# A nanobody against a cyanobacterial response regulator

The target is a response regulator from Cyanobacteriota that contains a CheY-like receiver domain and an HD-GYP domain. The sequence used here appears to cover only the receiver portion.

Target sequence: MQQQPMIDSSVTNISTTRRILFVDDEFDVRRVVQTCLEKIAHWTVIVAESGEEGLQKARTEQPDAIVLDVMMPVIDGSQFLSALLAQPETRSIPVVLLTAKADSLDVKQYEEMGIKGLIGKPFNPLTLHREIATALNWVV

The binder is a nanobody (VHH) of 115 residues, numbered sequentially along the chain rather than by an antibody scheme.

Starting design: QVQLQESGGGLVQAGGSLRLSCAASGSVFGWWQLTWYRQAPGKQREWVATMLSVGIEVYASSVEGRFTLSRDNAKNTVYLQMNSLKPEDTAVYYCNLLNSRGSYWGQGTQVTVSS

Co-folded model of the target and the binder:
């Protein structure tokens, strides 16, 4: 039952500011994604270039969600998720995976760790915010 | 299948300008992004600037204010206007197009900035 998406401006205002931590080791990907999510969705985007920096910023910035590239050097996606789950202050932050390896990924392992969705590369940066919002049940 | 051809490289004195072109042939439908990269000898490839199909432009900090993207949709061409060139801008410049079907590269065009 659609509950009238006719928009009360107070509801729209509540849903217009989200804080996303985007973790990806490719500089161009980080800049394009940051720009698109900020300009199109009006979200605040915090970037991290490594899993270590991402874990640190998850604690210090307390984002509303993490979008995480699975294939990073040093700390991969499963190690990142395990570290988030081990800490009370970060274990409840929802995670959406972004990866070129969607077809070869052990999806069951990541689902057991509680991810909210998986988005394949190449992705359309102009609509990425909608895919993230869908995975997280956010209104955009 | 998308094919890309860069042009407009050459030798220029410091402070000068060049305009690079990346012409796409083949079917380019839907969303796309076109990125300029550069690579100097012995260095890793460096991101320069990206244009999205809706006109959003993103620049590396090292070139922002000096380089400007533009496009001619009738010619399926994206341009990189490079002003106030410095010797450190010397590199082979490559364009890359990314869309839902894949990633496509040009062959590169040499830019040499003499002091």
């Amino acid at each position: 039952m659609q509950q009238q998406p006719m928009i009360d401006s107070s509801v729209t205002n509540i849903s217009t500011t989200r804080r996303i931590l985007f973790v990806d080791d490719e500089f161009d990907v980080r800049r394009v994604v940051q720009t698109c999510l900020e300009k199109i969705a009006h979200w605040t985007v915090i970037v991290a270039e490594s899993g270590e920096e991402g874990l640190q910023k998850a604690r210090t910035e307390q984002p509303d969600a993490i979008v995480l590239d699975v294939m990073m050097p040093v700390i991969d996606g499963s190690q990142f998720l395990s570290a988030l789950l081990a800490q009370p202050e970060t274990r409840s932050i929802p995670v959406v995976l972004l990866t070129a390896k969607a077809d070869s990924l052990d999806v069951k392992q990541y689902e057991e760790m509680g991810i909210k969705g998986l988005i394949g590369k190449p992705f359309n940066p102009l609509t990425l915010h909608r895919e993230i919002a869908t995975a997280l049940n956010w209104v955009v | 299948q998308v094919q890309l051809q860069e042009s407009g490289g050459g030798l220029v004195q410091a402070g000068g300008s060049l305009r690079l072109s990346c012409a796409a042939s083949g079917s380019v439908f839907g969303w796309w992004q076109l990125t300029w990269y550069r690579q100097a000898p012995g260095k890793q490839r460096e991101w320069v600037a990206t244009m999205l199909s809706v006109g959003i432009e993103v620049y590396a900090s090292s070139v922002e204010g000096r380089f400007t993207l533009s496009r001619d949709n009738a010619k399926n061409t994206v341009y990189l206007q490079m002003n106030s060139l410095k010797p450190e801008d010397t590199a082979v410049y490559y364009c890359n197009l990314l869309n839902s079907r894949g990633s496509y590269w040009g062959q590169g065009t040499q830019v040499t900035v003499s002091s």

The site on the target has two parts: a helical stretch from Phe27 to Ile40, and a loop from Pro122 to Leu126. Both offer a good deal of nonpolar surface, and the helical stretch also carries charged residues such as Asp28 and Arg31. In the starting design, the binder's framework residues Tyr37 and Trp47 meet the beginning of the helical stretch, CDR1 and CDR3 touch the loop, and CDR2 reaches both parts.

All structures here are computed, and every gain or loss reflects a prediction about the interface, not a measured affinity. Each round changes the incumbent, meaning the best design so far, and is judged against it.

## CDR2 along the helix and loop

Round 1 changes the binder's Val54 to Gly, for a large predicted loss. In the incumbent, Val54 rests against the target's Leu126, while the variant cannot be placed on the target with any confidence. Glycine removes the side chain and makes the backbone more flexible, so it probably gives up both a hydrophobic contact and some of the shape of CDR2.

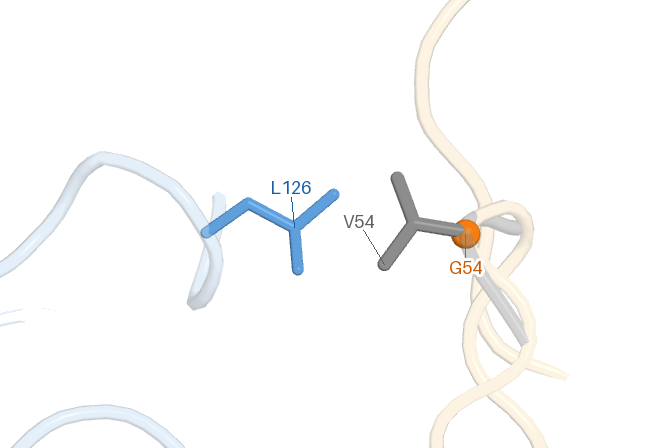
Val54 to Gly near the target's Leu126, with the variant laid onto the earlier design's pose and, as in all close-ups, the old side chain gray, the new one orange and target residues blue. Each close-up shows one of several predicted models, with close polar atoms joined by dashes; some don't hold up in repeat predictions, and the text doesn't count them.

Round 2 combines Thr50 to Ser with Val54 to Thr, and the predicted loss is again large. The binder's Thr50 lies against the target's Val32, and Val54 against Leu126; with the new pair, no reliable binding mode emerges. Serine lacks the methyl group of threonine, and threonine swaps one of valine's methyls for a hydroxyl. Each change thus takes nonpolar surface away from an aliphatic partner, though their separate costs are unknown.

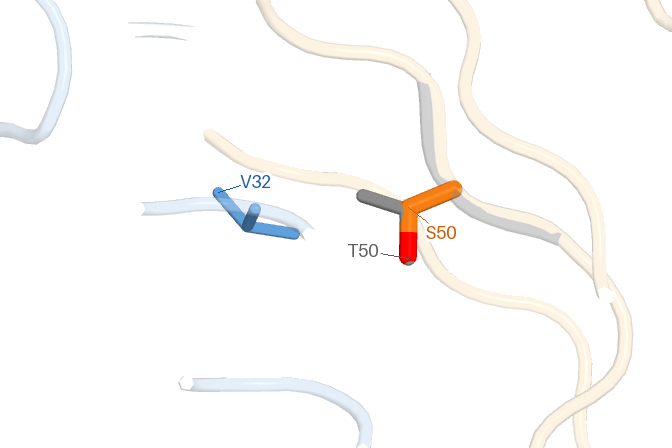
Thr50 to Ser beside the target's Val32, with the variant laid onto the earlier design's pose.

In round 3, Ile56 to Pro together with Tyr59 to Val gives a large predicted loss. The binder's Ile56 normally meets the target's Ile40, whereas Tyr59 has no consistent partner on the target. The variant's position is uncertain. Proline shortens the reach of the side chain and constrains the backbone, which could disturb CDR2, but the loss of the tyrosine ring may also contribute.

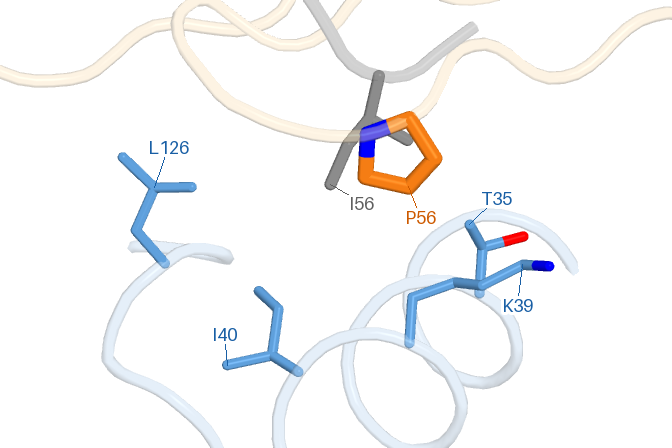
Ile56 to Pro, shown with the target's Thr35, Lys39, Ile40 and Leu126.

## CDR2 and CDR3 at either end of the target loop

Round 4 makes two changes, Leu52 to Phe and Ser100 to Arg, and the result is a large predicted loss. The binder's Leu52 sits against the target's Leu126, and Ser100 in CDR3 only grazes Pro122. Both replacements are bulkier, and arginine brings a charge next to a nonpolar ring. The model finds no convincing complex, and this round alone cannot say which change is responsible.

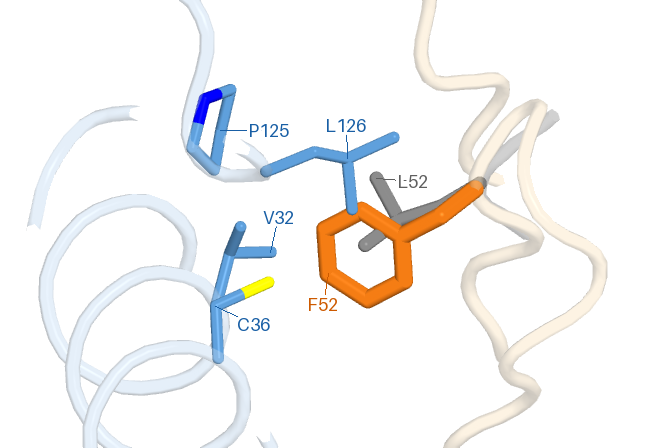
Leu52 to Phe among the target's Val32, Cys36, Pro125 and Leu126.

Round 5 changes Leu98 to Met, with no appreciable predicted difference. Leu98, in the binder's CDR3, presses on the target's Pro122, and methionine only brushes it. Both side chains are hydrophobic and similar in size, and the lighter contact suggests that close packing here is not essential. The incumbent keeps its leucine.

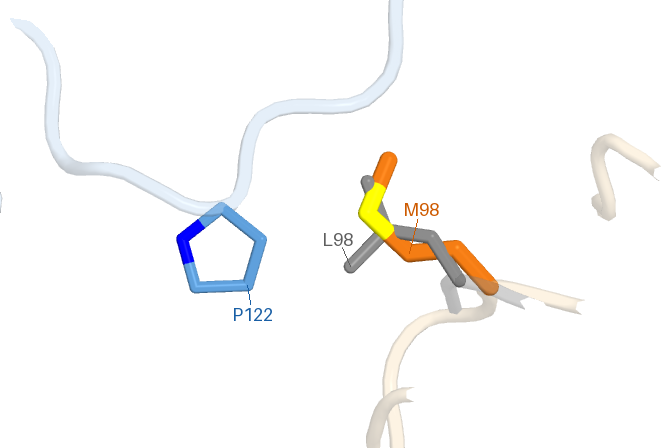
Leu98 to Met next to the target's Pro122.

Round 6 takes Leu52 to Phe by itself, and a large predicted loss follows. Leucine's contact with the target's Leu126 gives way to a complex with no dependable arrangement. The phenylalanine is therefore enough to produce a loss like that of round 4, leaving the effect of Arg100 unknown. A rigid ring may fit poorly in this spot between the target's helix and loop.

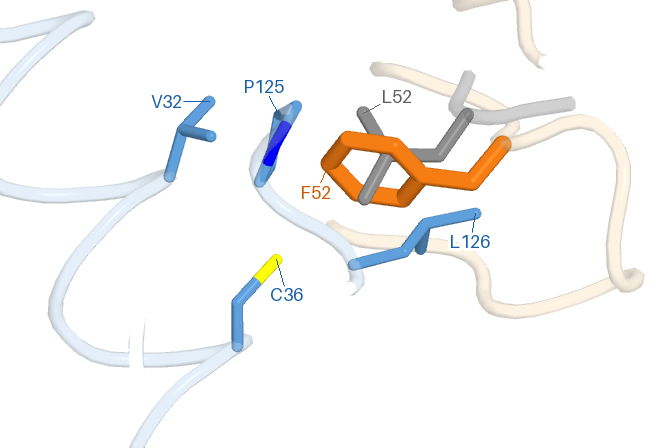
Leu52 to Phe as a single change, with the target's Val32, Cys36, Pro125 and Leu126.

## Binder positions 31 and 52 along the target loop

Pairing Trp31 to Tyr with Tyr59 to Ile in round 7 brings a predicted loss. The binder's Trp31, in CDR1, spreads across the target's Phe123, Asn124 and Pro125, while Tyr59 makes no steady contact. The variant has no well-defined placement. Tyrosine is still aromatic but offers a smaller face than tryptophan, which may cover the loop less well; the change at position 59 prevents a firm attribution.

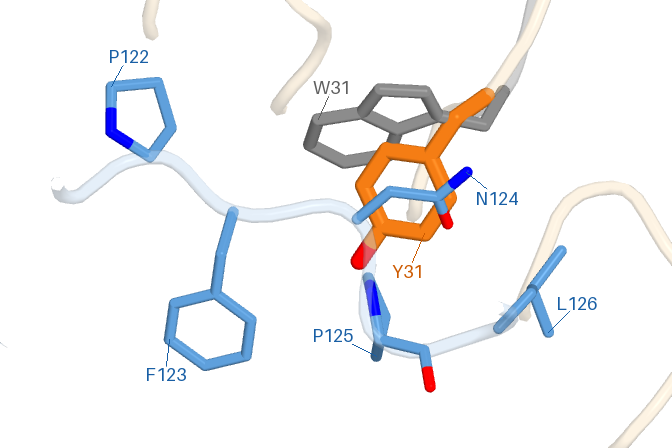
Trp31 to Tyr against the target's loop from Pro122 to Leu126, with the variant laid onto the earlier design's pose.

Round 8 changes Leu52 to Trp, at a large predicted loss. Where leucine nestles against the target's Leu126, the largest aromatic side chain leaves the model unable to settle on a complex. Taken with phenylalanine, this suggests that the position has little room for a ring, however hydrophobic.

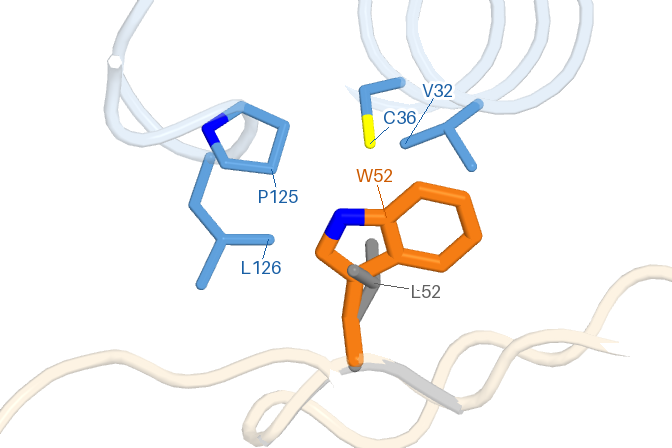
Leu52 to Trp among the target's Val32, Cys36, Pro125 and Leu126, with the variant laid onto the earlier design's pose.

Round 9 joins Trp31 to Ile with Tyr59 to Phe, and the predicted loss is large. The tryptophan's contacts with the target's Phe123, Asn124 and Pro125 have no reliable counterpart in the variant, whose placement is unresolved. Tyr59, which has no steady partner, loses only a hydroxyl. That makes position 31 the likelier cause, since isoleucine is hydrophobic but cannot supply a broad, flat surface.

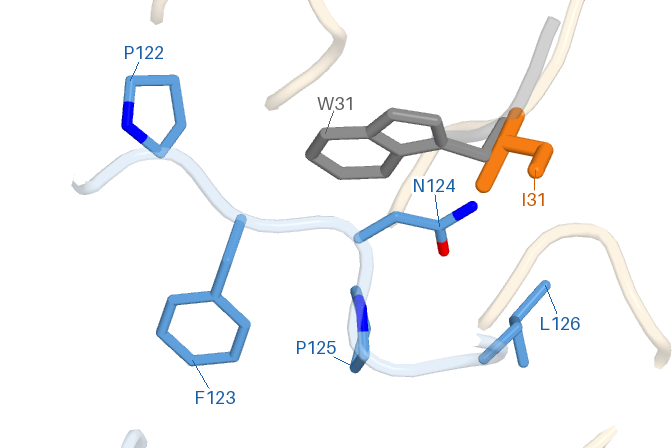
Trp31 to Ile beside the target's residues Pro122 to Leu126, with the variant laid onto the earlier design's pose.

In round 10, Trp31 to Asn alone produces a large predicted loss. A small polar amide replaces the ring that covers the target's Phe123 to Pro125, and no trustworthy complex results. This round isolates position 31 and agrees with both paired rounds: the starting design seems to depend on a large aromatic surface against the loop.

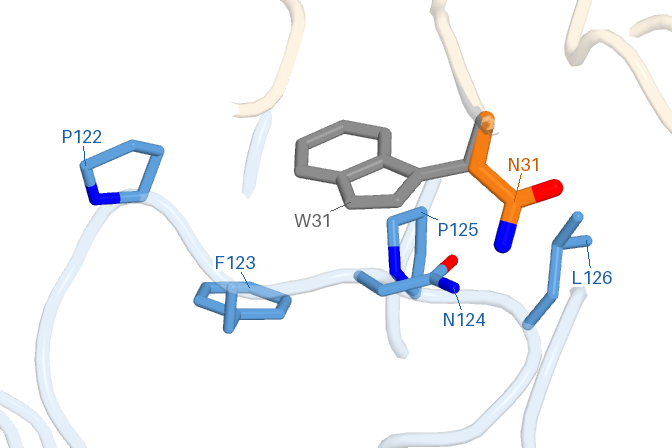
Trp31 to Asn near the target's loop from Pro122 to Leu126, with the variant laid onto the earlier design's pose.

## The CDR2 face over the helix

Round 11 changes Val58 to Ile and yields a predicted gain. The binder's valine touches the target's Arg31 and Thr35, while isoleucine lies against Val32 and Thr35. It keeps valine's branching and adds one carbon, which plausibly lets it reach a more hydrophobic partner on the helix. The Ile58 design becomes the incumbent.

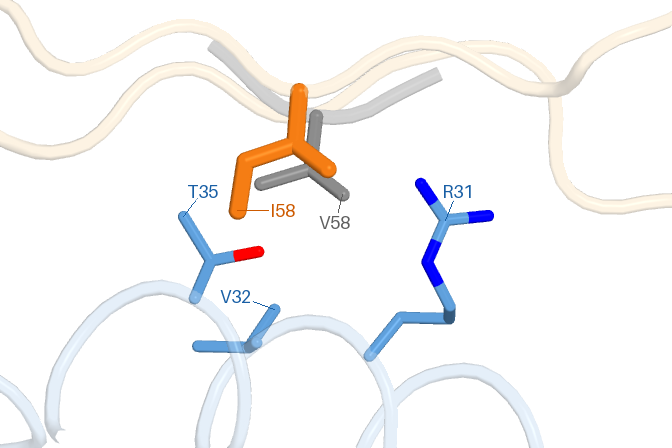
Val58 to Ile with the target's Arg31, Val32 and Thr35.

Round 12 applies Leu52 to Thr to this incumbent, for a large predicted loss. Leucine's contact with the target's Leu126 is replaced by an uncertain placement of the whole binder. Threonine is shorter and more polar, and in this design it may leave too little nonpolar contact to hold CDR2 in position. Leu52 stays.

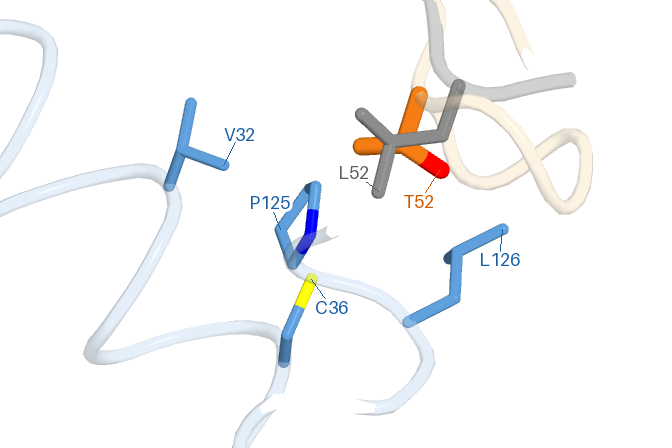
Leu52 to Thr among the target's Val32, Cys36, Pro125 and Leu126, with the variant laid onto the earlier design's pose.

With Ile56 to Ala, round 13 comes out as a large predicted loss. The binder's isoleucine reaches the target's Ile40, whereas the alanine variant has no confidently modelled complex. Alanine imposes none of proline's backbone constraints, so the simplest reading of this round and round 3 is that position 56 needs a hydrophobic side chain long enough to span the gap.

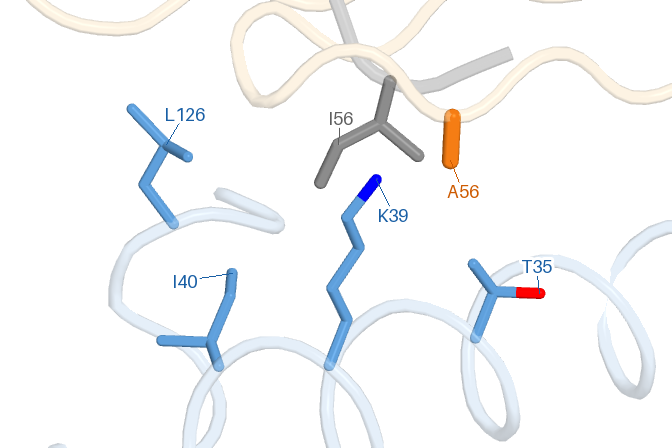
Ile56 to Ala, shown with the target's Thr35, Lys39, Ile40 and Leu126.

## CDR1 and the adjoining CDR2 contacts

Round 14 changes Phe29 to Ser, and the predicted gain is large. Neither side chain at this CDR1 position makes steady contact with the target, but the contacts nearby shift. The binder's Trp31 leaves the target's Phe123, Asn124 and Pro125, and its neighbour Trp32 settles onto Pro122, Phe123 and Asn124.

Removing the bulky phenylalanine probably allows CDR1 to adopt a different shape and present the other tryptophan. The target's loop is still covered by an indole ring, so the chemistry stays the same while the residue supplying it changes. The design with Ser29 and Ile58 is now the incumbent.

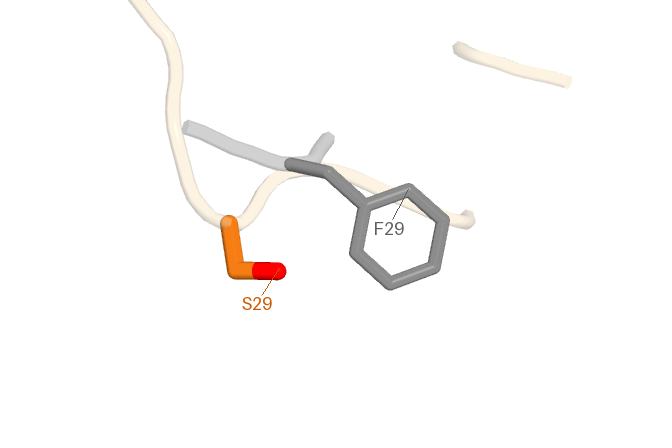
Phe29 to Ser, with no target residue close enough to be drawn.

Round 15 combines Gln33 to Arg with Val54 to Ile, giving a large predicted loss. The binder's Gln33 lightly touches the target's Val32 and Pro125, and arginine makes no steady contact in its place. Ile54 keeps valine's contact with the target's Leu126 and adds Ile40, while the binder's Leu98 gains packing against Pro122.

Those added contacts do not explain the loss. A long, charged arginine may be hard to accommodate near nonpolar surface, or the larger isoleucine may displace CDR2, but neither change is tested alone. Gln33 and Val54 stay.

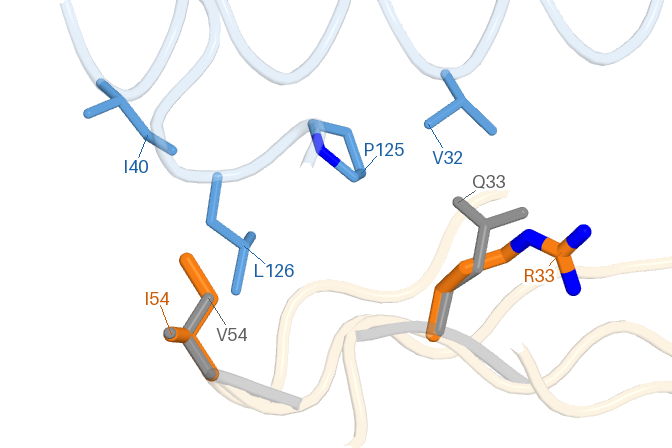
Val54 to Ile and Gln33 to Arg, with the target's Val32, Ile40, Pro125 and Leu126.

Round 16 pairs Gly30 to Asn with Leu52 to Thr, and the outcome is a predicted gain. The binder's position 30 has no steady target contact before or after. Leu52 in the incumbent touches the target's Cys36 and Leu126, and threonine keeps only Leu126. Meanwhile, the binder's Ile56 gains packing against the target's Ile40.

The same threonine gives a large predicted loss in round 12, so its effect appears to depend on its surroundings, which now include Ser29 and Asn30. With Trp32 on the loop, a smaller residue at position 52 may let CDR2 settle closer to the helix, or Asn30 may steady CDR1. Neither change can take the credit alone, and both are carried forward.

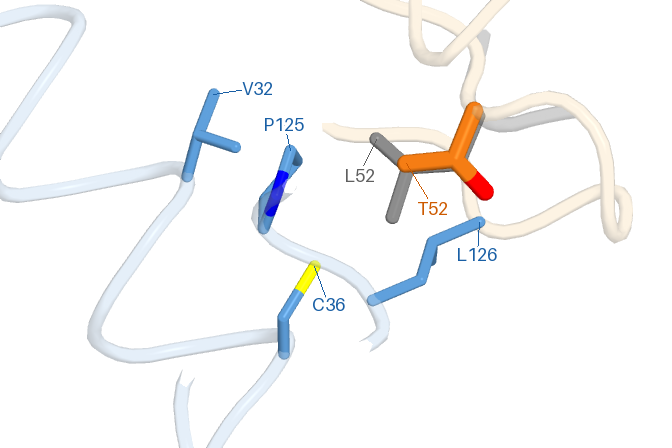
Leu52 to Thr, shown with the target's Val32, Cys36, Pro125 and Leu126.

## The assembled interface

The design from round 16 is the best overall. It carries Phe29 to Ser, Gly30 to Asn, Leu52 to Thr and Val58 to Ile, and shows a large predicted gain over the start, with a confidently modelled interface.

Final design: QVQLQESGGGLVQAGGSLRLSCAASGSVSNWWQLTWYRQAPGKQREWVATMTSVGIEIYASSVEGRFTLSRDNAKNTVYLQMNSLKPEDTAVYYCNLLNSRGSYWGQGTQVTVSS

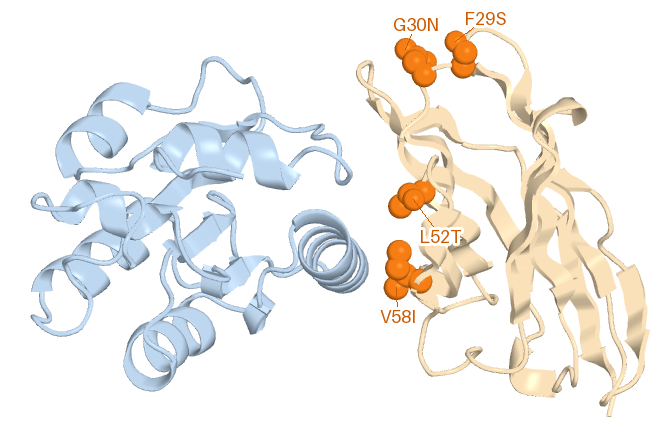
The whole final complex, with the target pale blue, the binder pale orange and the side chains that differ from the start as orange spheres.

## What the target wants from a binder

On the target's loop, the predictions favor a broad aromatic face over Pro122 to Pro125, supplied in the final design by the binder's Trp32. Its placement seems to depend on CDR1 residues that make no steady contact themselves, with serine favored over phenylalanine at position 29. The target's Leu126 is met by the binder's compact Thr52 and Val54, although threonine at 52 is favored only in the design that also has Ser29 and Asn30.

Along the helix, the predictions favor branched aliphatic side chains: the binder's Ile56 against the target's Lys39 and Ile40, and Ile58 against Arg31, Val32 and Thr35. The binder's Thr50 adds contact with Val32, and the backbone of Tyr59 hydrogen-bonds to Arg31. From the framework, Trp47 covers the target's Phe27, Asp28 and Arg31, and Tyr37 hydrogen-bonds to Asp28; both persist from the start, but neither is tested by a change.

The predictions argue against aromatic rings at binder position 52, against cutting back the side chains at 54 or 56, and against replacing the tryptophan that covers the loop with something smaller. They also disfavor Arg33 with Ile54, despite the added contacts. What they favor overall is nonpolar side chains sized to their places, with a CDR1 that lays a tryptophan across the target's loop.